# An antibody Fv against a Mesotoga UPF0033 domain-containing protein

Target, possibly one domain of the Mesotoga UPF0033 domain-containing protein: MKPDQLLDMRGESCPIPDIQARKTLENISPGEVLLVIVDYPLSGERIPVSIHKEGHEIIKKIADKYGDIKIYIRRRQNA

Starting Fv: VH: DVKLVESGGGLVKLGGSLKLSCAASGFTISTFNMSWVRQTPEKRLELVAVIIGTVGNTYYPDTVKGRFTISRDNAQNTLYLQMSSLKSEDTALYYCARKGLDTGTALAYWGQGTTLTVSS VL: DVVMTQTPLSLPVSLGDQASISCRSSQSLVHSNGRSHLHWYLQKPGQSPKLLIYKVSYRASGVPDRFSGSGSGTDFTLKISRVEAEDLGVYFCSQGSSTSYTFGGGTKLEIK

Modelled complex:
Amino acid sequence: MKPDQLLDMRGESCPIPDIQARKTLENISPGEVLLVIVDYPLSGERIPVSIHKEGHEIIKKIADKYGDIKIYIRRRQNA
Amino acid sequence: DVKLVESGGGLVKLGGSLKLSCAASGFTISTFNMSWVRQTPEKRLELVAVIIGTVGNTYYPDTVKGRFTISRDNAQNTLYLQMSSLKSEDTALYYCARKGLDTGTALAYWGQGTTLTVSS
Amino acid sequence: DVVMTQTPLSLPVSLGDQASISCRSSQSLVHSNGRSHLHWYLQKPGQSPKLLIYKVSYRASGVPDRFSGSGSGTDFTLKISRVEAEDLGVYFCSQGSSTSYTFGGGTKLEIK
């Protein structure tokens, strides 16, 4: 899947990746797909929850064999 | 194919200013974290600036904070490093670099570099 | 800041020798997923650095299997099982996050 936007927060710990993901989503167009890349397991668990709570769609979450977690998020529509 | 080409280096007097450019191809620069890394005459490598993804947050080590500014022009797919208040220790070969998607935090792509010389 | 210390500074070899380069960090690099953000680069004369090994032991694309990385915590090693002429240059270890990187001082691999 090809994302429209990318946020790479590998090497960062909570809460920074979650804060930056939410901030990025508010600054992209409705319907755009953001790929968030993290490698801290707690970030991989928390980001989908907080993003869903704000009304965005979690398209998929993929963990690779190297410990990277890729989270594909569709920016919610306005209204 | 990912390609990075730096330019704009030269000879500058102490306290002077210079703006470096890095032309990117094979990817959209505005969506990736981009870095400037310099190599001193003693061959030491040091990070000097990072710009993060779409929002464009920037990070600098204390050695250059307040003097260097990383920025980009998304229409030209070009990364910049504006340097001011230049010191002799800023003399170096300056690279732009990008992480690989599958290589963790490692810098998988580097340009050829452009040289800054700061004269007294 | 995390200080990266490499030894030796210079490593003279004959072609076909095994070579071993050490990298030590001032702080433990243990990540919660069991992998450290410790990487190795090779810079050949007149060229930019090129990624060789990432996350301690994974070879970058196109890197021959005579290169291997190992280590944990604060102590890391790069080994070359049989040195070839194309392996000559300066090796750098590094650690980093999305916002910060530090590099070792380099090890020059050269012919005796």
């Amino acid at each position: 899947m090809k994302p429209d936007q990318l946020l790479d927060m590998r090497g960062e710990s909570c809460p920074i990746p979650d804060i930056q993901a939410r901030k990025t989503l508010e600054n992209i167009s409705p319907g755009e797909v953001l790929l968030v890349i993290v490698d801290y397991p707690l970030s991989g668990e928390r980001i989908p929850v907080s993003i869903h709570k704000e009304g965005h769609e979690i398209i998929k979450k993929i963990a690779d064999k190297y410990g990277d977690i890729k989270i594909y998020i569709r920016r919610r529509q306005n209204a | 194919d990912v390609k990075l080409v730096e330019s704009g280096g030269g000879l500058v007097k102490l306290g002077g200013s210079l703006k470096l450019s890095c032309a990117a191809s094979g990817f959209t620069i505005s969506t990736f974290n981009m870095s400037w890394v310099r190599q001193t005459p003693e061959k030491r490598l040091e990070l000097v600036a990072v710009i993060i993804g779409t929002v464009g947050n920037t990070y600098y080590p204390d050695t250059v904070k307040g003097r260097f500014t990383i920025s980009r022009d998304n229409a030209q797919n070009t990364l910049y490093l504006q340097m001011s208040s230049l010191k002799s220790e800023d003399t170096a070969l300056y690279y732009c670099a990008r992480k690989g998607l599958d290589t963790g935090t490692a810098l998988a792509y580097w340009g050829q570099g452009t040289t800054l010389t700061v004269s007294s | 800041d995390v200080v990266m210390t490499q030894t030796p500074l210079s490593l003279p070899v004959s072609l076909g020798d095994q070579a071993s380069i050490s990298c030590r960090s001032s702080q433990s690099l243990v990540h919660s997923n069991g992998r450290s953000h410790l990487h190795w680069y090779l810079q050949k004369p007149g060229q930019s650095p090129k990624l060789l090994i990432y996350k301690v032991s994974y070879r970058a694309s196109g890197v021959p299997d005579r290169f291997s990385g190992s280590g944990s915590g604060t102590d890391f090693t790069l080994k070359i099982s049989r040195v070839e002429a194309e392996d000559l240059g300066v090796y750098f270890c590094s650690q980093g996050s999305s916002t910060s990187y530090t590099f070792g001082g380099g090890t020059k691999l050269e012919i005796k």

Nothing was tested at the bench: all structures and effects on binding were computed. Numbering is sequential along each chain. Binder residues carry VH or VL, and unprefixed residues belong to the target.

The site centred on the target loop M9–E12 and the strand leading into it, Q5–D8. CDR-H1 and CDR-H2 lay along that strand, with CDR-H2 also reaching the helix at Q20 and T24. CDR-H3 met D8, R10 and K70, while CDR-L3 met the loop through to E12. CDR-L1 faced D39 and Y40, and CDR-L2 faced Y66 and D68. Each step was made on the parent sequence, meaning the best design so far.

## The light-chain edge at Y40 and Y66

Step 1. For the VL S32->G variant, binding was expected to be stronger than that of the starting Fv. The serine in CDR-L1 had packed against Y40, whereas glycine only grazed Y40 and P41. Neighbouring VL H31 gained packing on G11, although VH G104 lost its backbone hydrogen bond to R10. Removing the side chain may have let CDR-L1 settle more comfortably. This variant became the parent sequence.

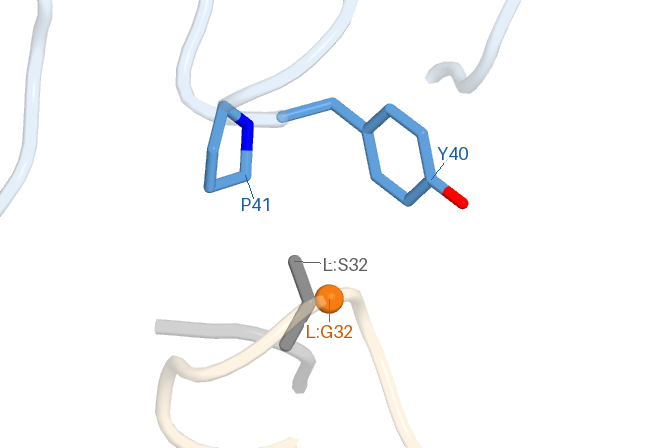
VL S32->G beside Y40 and P41, with the old side chain in gray, the new in orange and target residues in blue. Dashes in these pictures mark polar contacts in a single prediction; the description keeps to bonds found in a majority of the models.

Step 2. With VL Y58->P, predicted affinity was neither gained nor lost. In the parent sequence this CDR-L2 tyrosine had no steady contact, while proline packed on Y66. Gains elsewhere, including a salt bridge from VH D102 to K70, may have been offset by lost hydrogen bonds to Q20 and E12. The substitution was not kept.

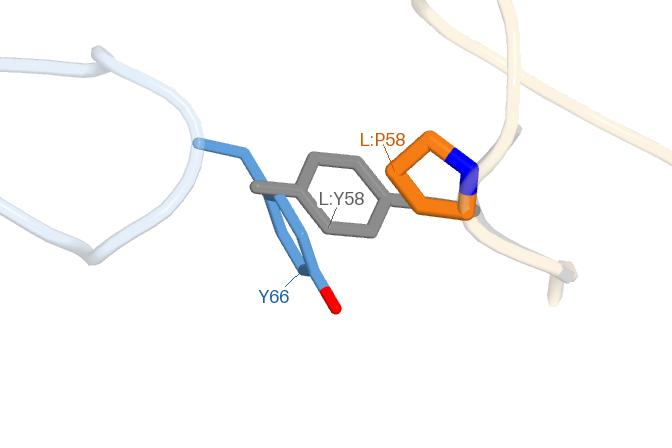
VL Y58->P near Y66, with the old binder laid onto the new pose.

Step 3. VH G53->V/VL G32->E weakened the modelled interaction. Both glycines had barely reached the target. The valine in CDR-H2 now packed on L7 and the glutamate on Y40, but VH T54 lost its hold on Q5 and VH V55 came off T24. Added bulk may have displaced CDR-H2, though neither substitution was isolated. Both were dropped.

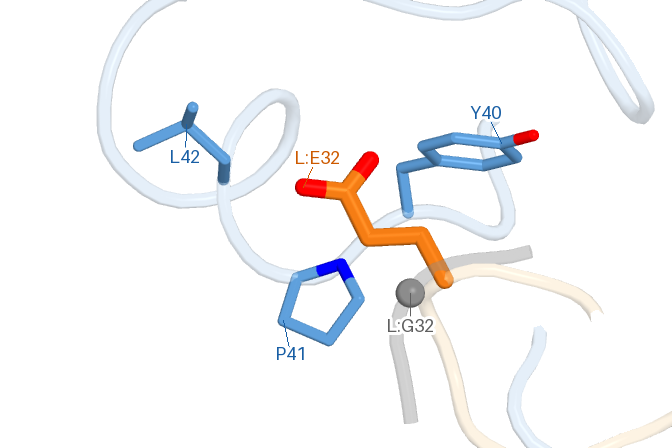
VL G32->E beside Y40, P41 and L42.

Step 4. For VH T105->Q/VL H31->K, expected binding fell far below that of the parent sequence. The CDR-H3 threonine had only brushed R10 and G11, but the histidine had packed on G11, D39 and Y40 and hydrogen-bonded to D39. The variant could not be placed reliably, so its contacts were unknown. A flexible lysine may be a poor replacement for that compact ring, even beside an acid, but the glutamine could also have contributed. The pair was discarded.

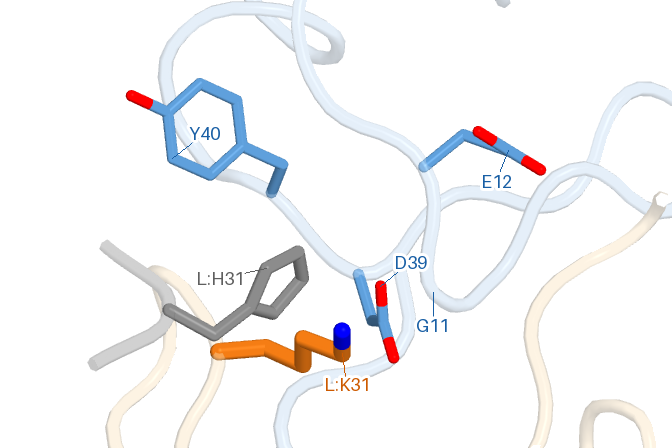
VL H31->K with G11, E12, D39 and Y40.

## The target strand and the M9–E12 loop

Step 5. As a result of VH I52->N/VH V55->I, predicted affinity was lost. The original isoleucine had packed on M9, while the polar asparagine hardly reached L7 or M9. The new isoleucine packed on T24, as valine had. Hydrogen bonds from VH N33 to the D8 backbone and from VH T54 to Q5 also disappeared. Losing hydrophobic cover on M9 was a plausible cause, and the parent sequence stayed.

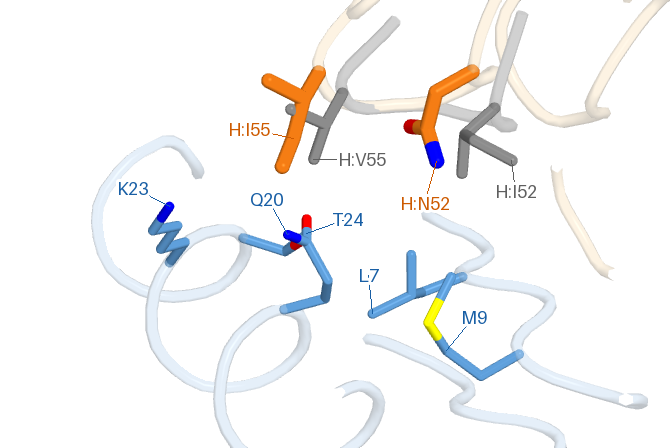
VH I52->N/VH V55->I among L7, M9, Q20, K23 and T24.

Step 6. VH T54->A/VH D102->N/VL S98->A left the modelled interaction about where it was. VH A54 traded threonine's hydrogen bonds to Q5 and L6 for packing on L7, and VH N102 packed on Y66 as aspartate had. VL A98 kept serine's packing on M9 and E12 and its bonds to R10 and E12, which ran through the binder's backbone and needed no hydroxyl. The set was not adopted.

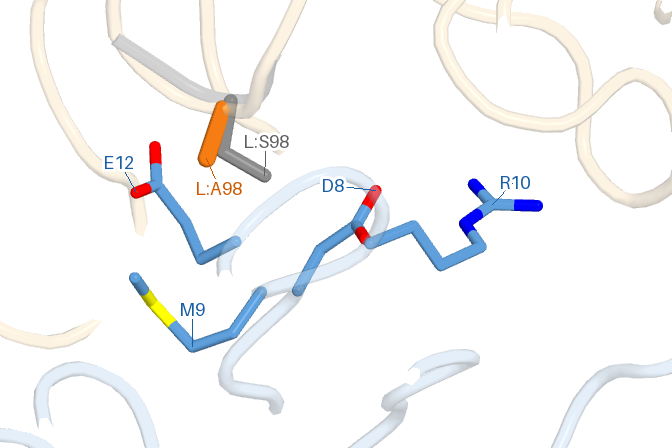
VL S98->A beside D8, M9, R10 and E12.

Step 7. The VH G104->R/VL H37->Q variant was expected to bind more weakly. Where glycine had scarcely touched R10, arginine formed salt bridges with D39 and D68 but pressed against the like charge of R10. Glutamine kept histidine's packing on G11 without its hydrogen bond to D39. The pose shifted, and the bonds from VH N33 to D8, VH G100 to R10 and VL H31 to D39 were lost. The new salt bridges apparently did not compensate, and neither substitution was kept.

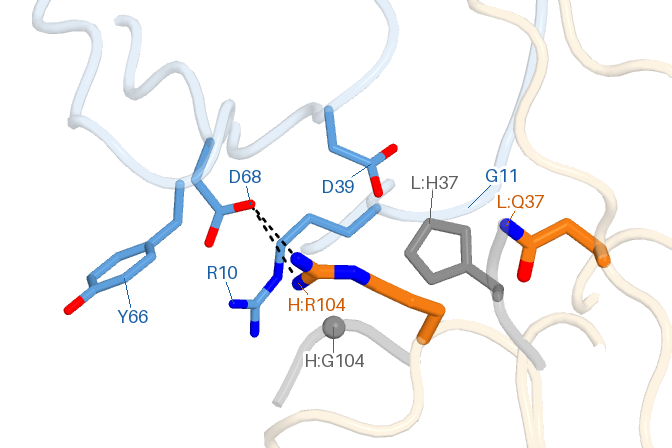
VH G104->R/VL H37->Q among R10, G11, D39, Y66 and D68.

Step 8. VL S97->V alone cost predicted affinity. This CDR-L3 serine had packed on G11 and hydrogen-bonded to E12; valine, having no hydroxyl, retained only the packing. Farther away, CDR-H2 lost contacts with Q5 and T24. The position seemed to suit a small polar side chain, and serine stayed.

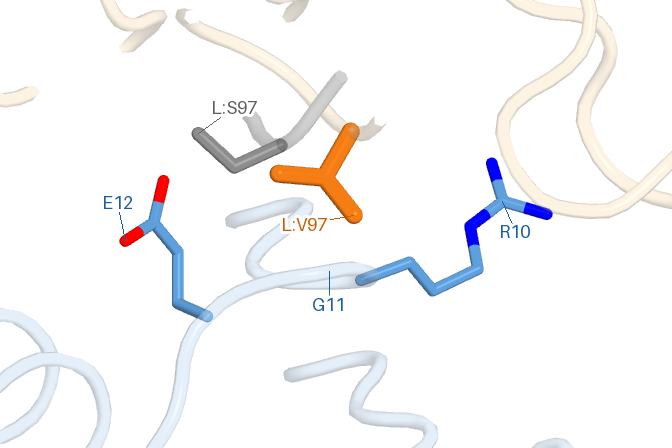
VL S97->V beside R10, G11 and E12.

## Around G11, D39 and D68

Step 9. VL R35->Y made little difference to the modelled interaction. The CDR-L1 arginine had no steady partner, and tyrosine just brushed Y66. Hydrogen bonds appeared from VH Y59 to Q20 and from VL N33 to the D39 backbone, without a clear benefit. The parent sequence was unchanged.

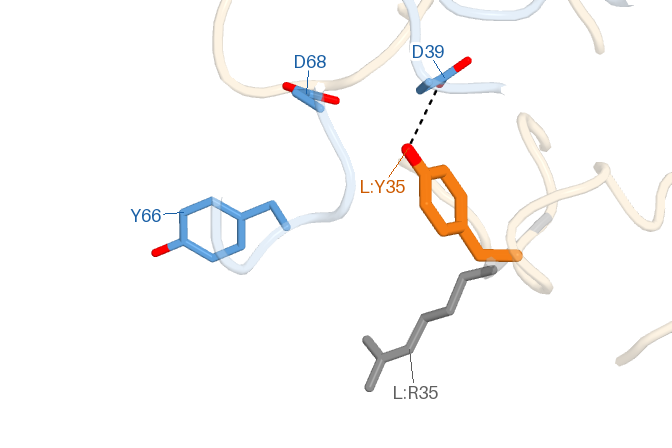
VL R35->Y near D39, Y66 and D68.

Step 10. For VH G53->A/VH G104->W, expected binding was weaker. Alanine, like glycine, barely met L6. Tryptophan went from glycine's glancing contact with R10 to packing on R10 and D39 and hydrogen-bonding to D39 and D68. However, VH G100 lost its backbone bond to R10 and VL K55 its bond to the Y66 backbone. The large ring may have made its contacts at the expense of existing ones. The pair was dropped.

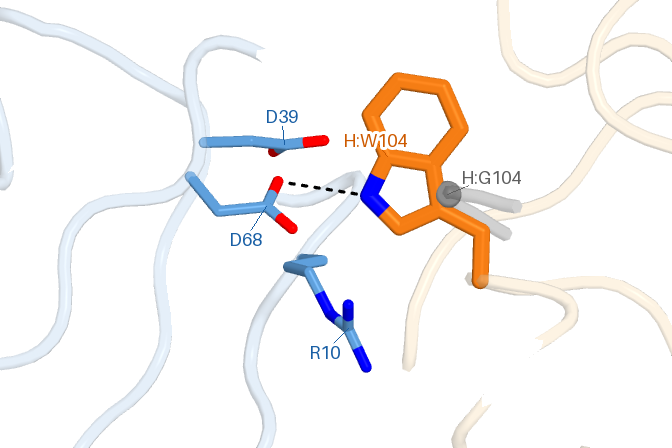
VH G104->W among R10, D39 and D68.

Step 11. As a result of VL S97->A, predicted affinity fell. Alanine still packed on G11 but could not hydrogen-bond to E12, and adjacent VL S98 lost its packing on M9 and its backbone bonds to R10 and E12. Since alanine added no bulk, the serine hydroxyl probably helped hold CDR-L3 against the loop. Serine was retained.

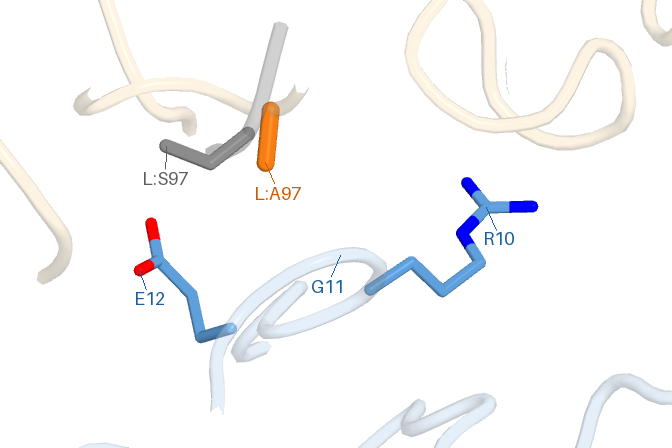
VL S97->A beside R10, G11 and E12.

Step 12. VL G32->A left the modelled interaction essentially unchanged. Alanine grazed P41, where glycine had grazed both Y40 and P41. VL N33 gained a bond to the D39 backbone while VL H31 lost its packing on G11. A methyl group seemed tolerable here but offered no advantage, so glycine stayed.

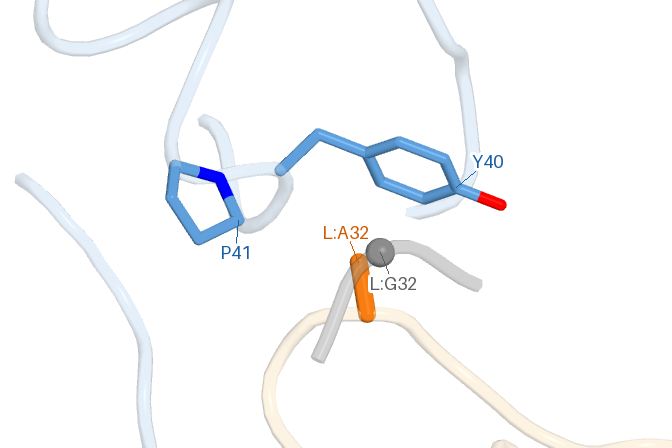
VL G32->A beside Y40 and P41.

Step 13. The VH T31->A/VL S97->T variant was expected to bind less well than the parent sequence. VH position 31, in CDR-H1, touched L6 only lightly with either residue. VL T97 kept the G11 packing and the E12 hydrogen bond, and added packing on E12. The contacts did not explain the decline. Threonine's branch may have fitted poorly, or the alanine may have been responsible; both were dropped.

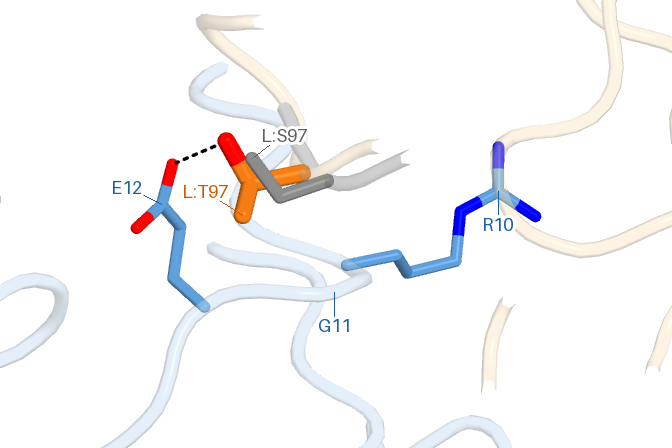
VL S97->T beside R10, G11 and E12.

Step 14. With VL S97->Q, predicted affinity was lost. Glutamine packed on G11 but, although polar, did not reproduce serine's hydrogen bond to E12. CDR-H2 also lost bonds to Q5 and Q20. Together with the valine, alanine and threonine variants, this suggested that size and shape mattered here as well as polarity. Serine remained.

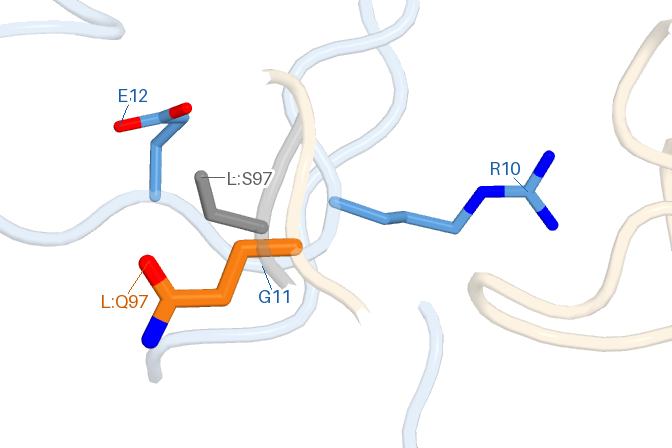
VL S97->Q beside R10, G11 and E12.

## CDR-H3 and its flanking loops

Step 15. VH D102->N/VL R35->Y/VL Y58->P strengthened the modelled interaction. Asparagine removed a negative charge and exchanged aspartate's packing on Y66 for light contact with R10 and K70. Tyrosine packed on G67, where arginine had had no steady partner, and VL position 58 made no steady contact with either residue. VH G104 regained its backbone bond to R10, and VH T54 packed on T24. Each substitution had appeared in a neutral step, so the benefit may have depended on their combination. All three entered the parent sequence.

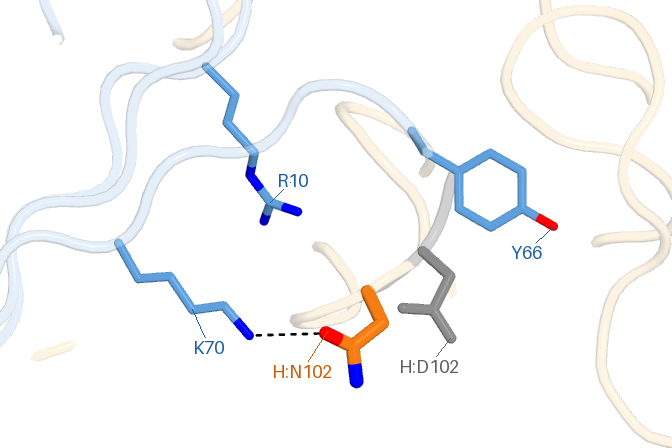
VH D102->N near R10, Y66 and K70.

Step 16. For VH I29->L/VH K99->R, binding was expected to be stronger. Neither residue at VH position 29 steadily touched the target. Arginine kept lysine's salt bridge to D8 and added a hydrogen bond to the R10 backbone, despite remaining near R10's positive charge. VL S98 gained contacts with G11 and E12, while CDR-H2 lost those with Q20 and K23. The guanidinium group's ability to serve several acceptors offered a likely explanation, though an indirect effect of leucine was possible. Both were carried forward.

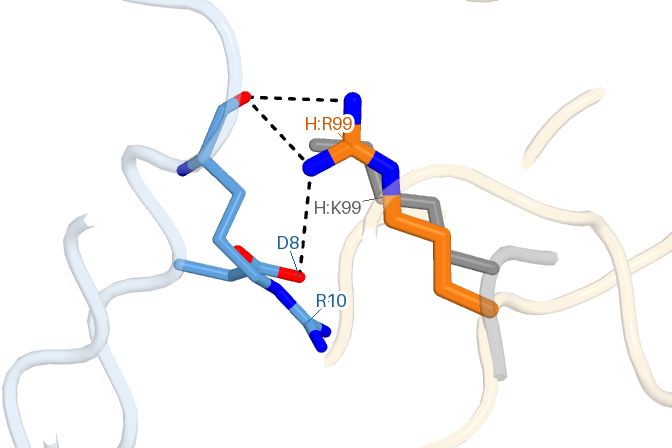
VH K99->R beside D8 and R10.

Step 17. As a result of VH G104->W/VL G32->V, predicted affinity dropped sharply. Tryptophan packed on R10 and D39 and hydrogen-bonded to D39, but glycine's backbone bond to R10 was gone. Valine packed on Y40, which glycine had only skimmed. VH N102 lost its bond to K70, VL Y35 its bond to the K65 backbone, and VL N33 its packing on P41. Enlarging both glycines may have pushed these loops out of place. The pair was discarded.

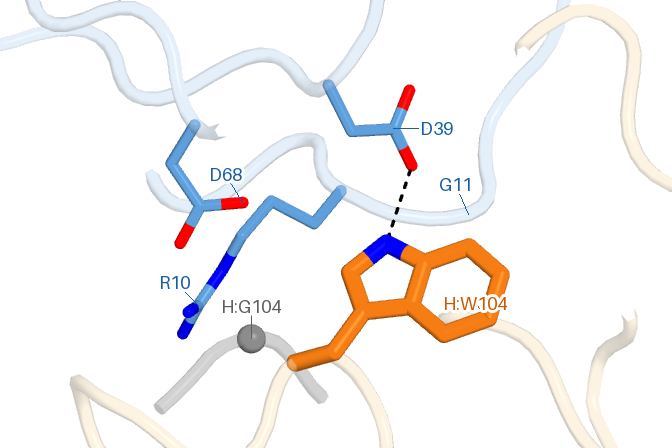
VH G104->W among R10, G11, D39 and D68.

Step 18. VH T54->I/VH L101->T/VL G32->A weakened the modelled interaction. Isoleucine packed on Q5 and T24 but lacked threonine's hydrogen bonds to Q5 and the L6 backbone. VH T101 kept leucine's backbone bond to R10 but not the one to K70. Alanine packed on Y40, and VL H31 again came off G11. The lost bonds may have contributed, although VH A54 had given up similar ones in the neutral step 6. None was kept.

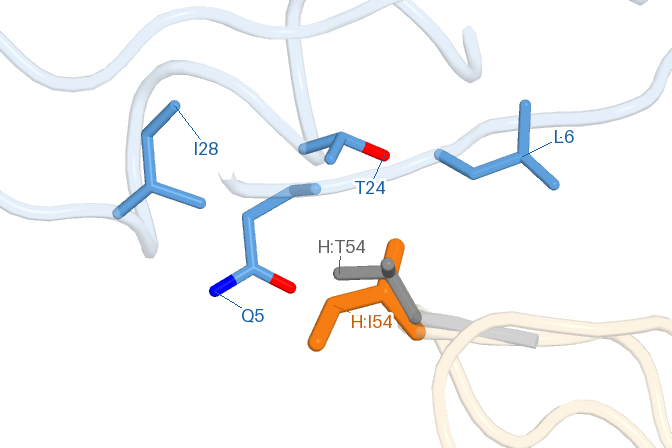
VH T54->I among Q5, L6, T24 and I28.

## The resulting Fv and the target's preferences

The best design came from step 16 and carried VH I29->L/K99->R/D102->N and VL S32->G/R35->Y/Y58->P. Its predicted binding was far stronger than that of the starting Fv, and its interface was modelled with confidence.

Its sequence: VH: DVKLVESGGGLVKLGGSLKLSCAASGFTLSTFNMSWVRQTPEKRLELVAVIIGTVGNTYYPDTVKGRFTISRDNAQNTLYLQMSSLKSEDTALYYCARRGLNTGTALAYWGQGTTLTVSS VL: DVVMTQTPLSLPVSLGDQASISCRSSQSLVHGNGYSHLHWYLQKPGQSPKLLIYKVSPRASGVPDRFSGSGSGTDFTLKISRVEAEDLGVYFCSQGSSTSYTFGGGTKLEIK

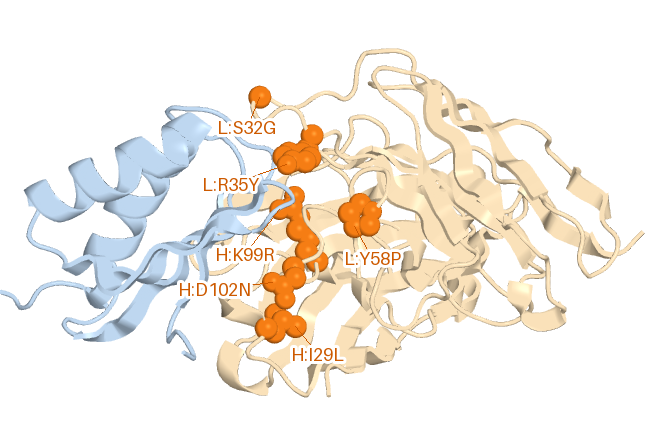
The whole complex, with the target in pale blue, the binder in pale orange and side chains differing from the start as orange spheres.

The predictions favored a binder anchored on D8–E12. Arginine at VH 99 paired with D8, VH N33 bonded to the D8 backbone, and the main chain of VH G100, L101 and G104 held R10. Hydrophobic VH F32 and I52 suited L6 and M9, and the hydroxyl of VH T54 suited the strand at Q5 and L6. Serine was preferred at VL 97 over every replacement tried, although in the best design it was VL S98 that bonded to E12.

Around that core, the predictions favored histidines at VL 31 and 37 for D39, lysine at VL 55 for D68, and glycine, or at most alanine, at VL 32. On the K65–K70 side, they favored VH N102, VL Y35 and VL P58 as a set.

The changes to avoid were replacing VL S97, disturbing the histidines at D39, and enlarging VH G53, VH G104 or, beyond alanine, VL G32, though only VL S97 was shown to matter in isolation. Larger side chains at those glycines often added contacts, yet the variants carrying them were predicted to bind more weakly.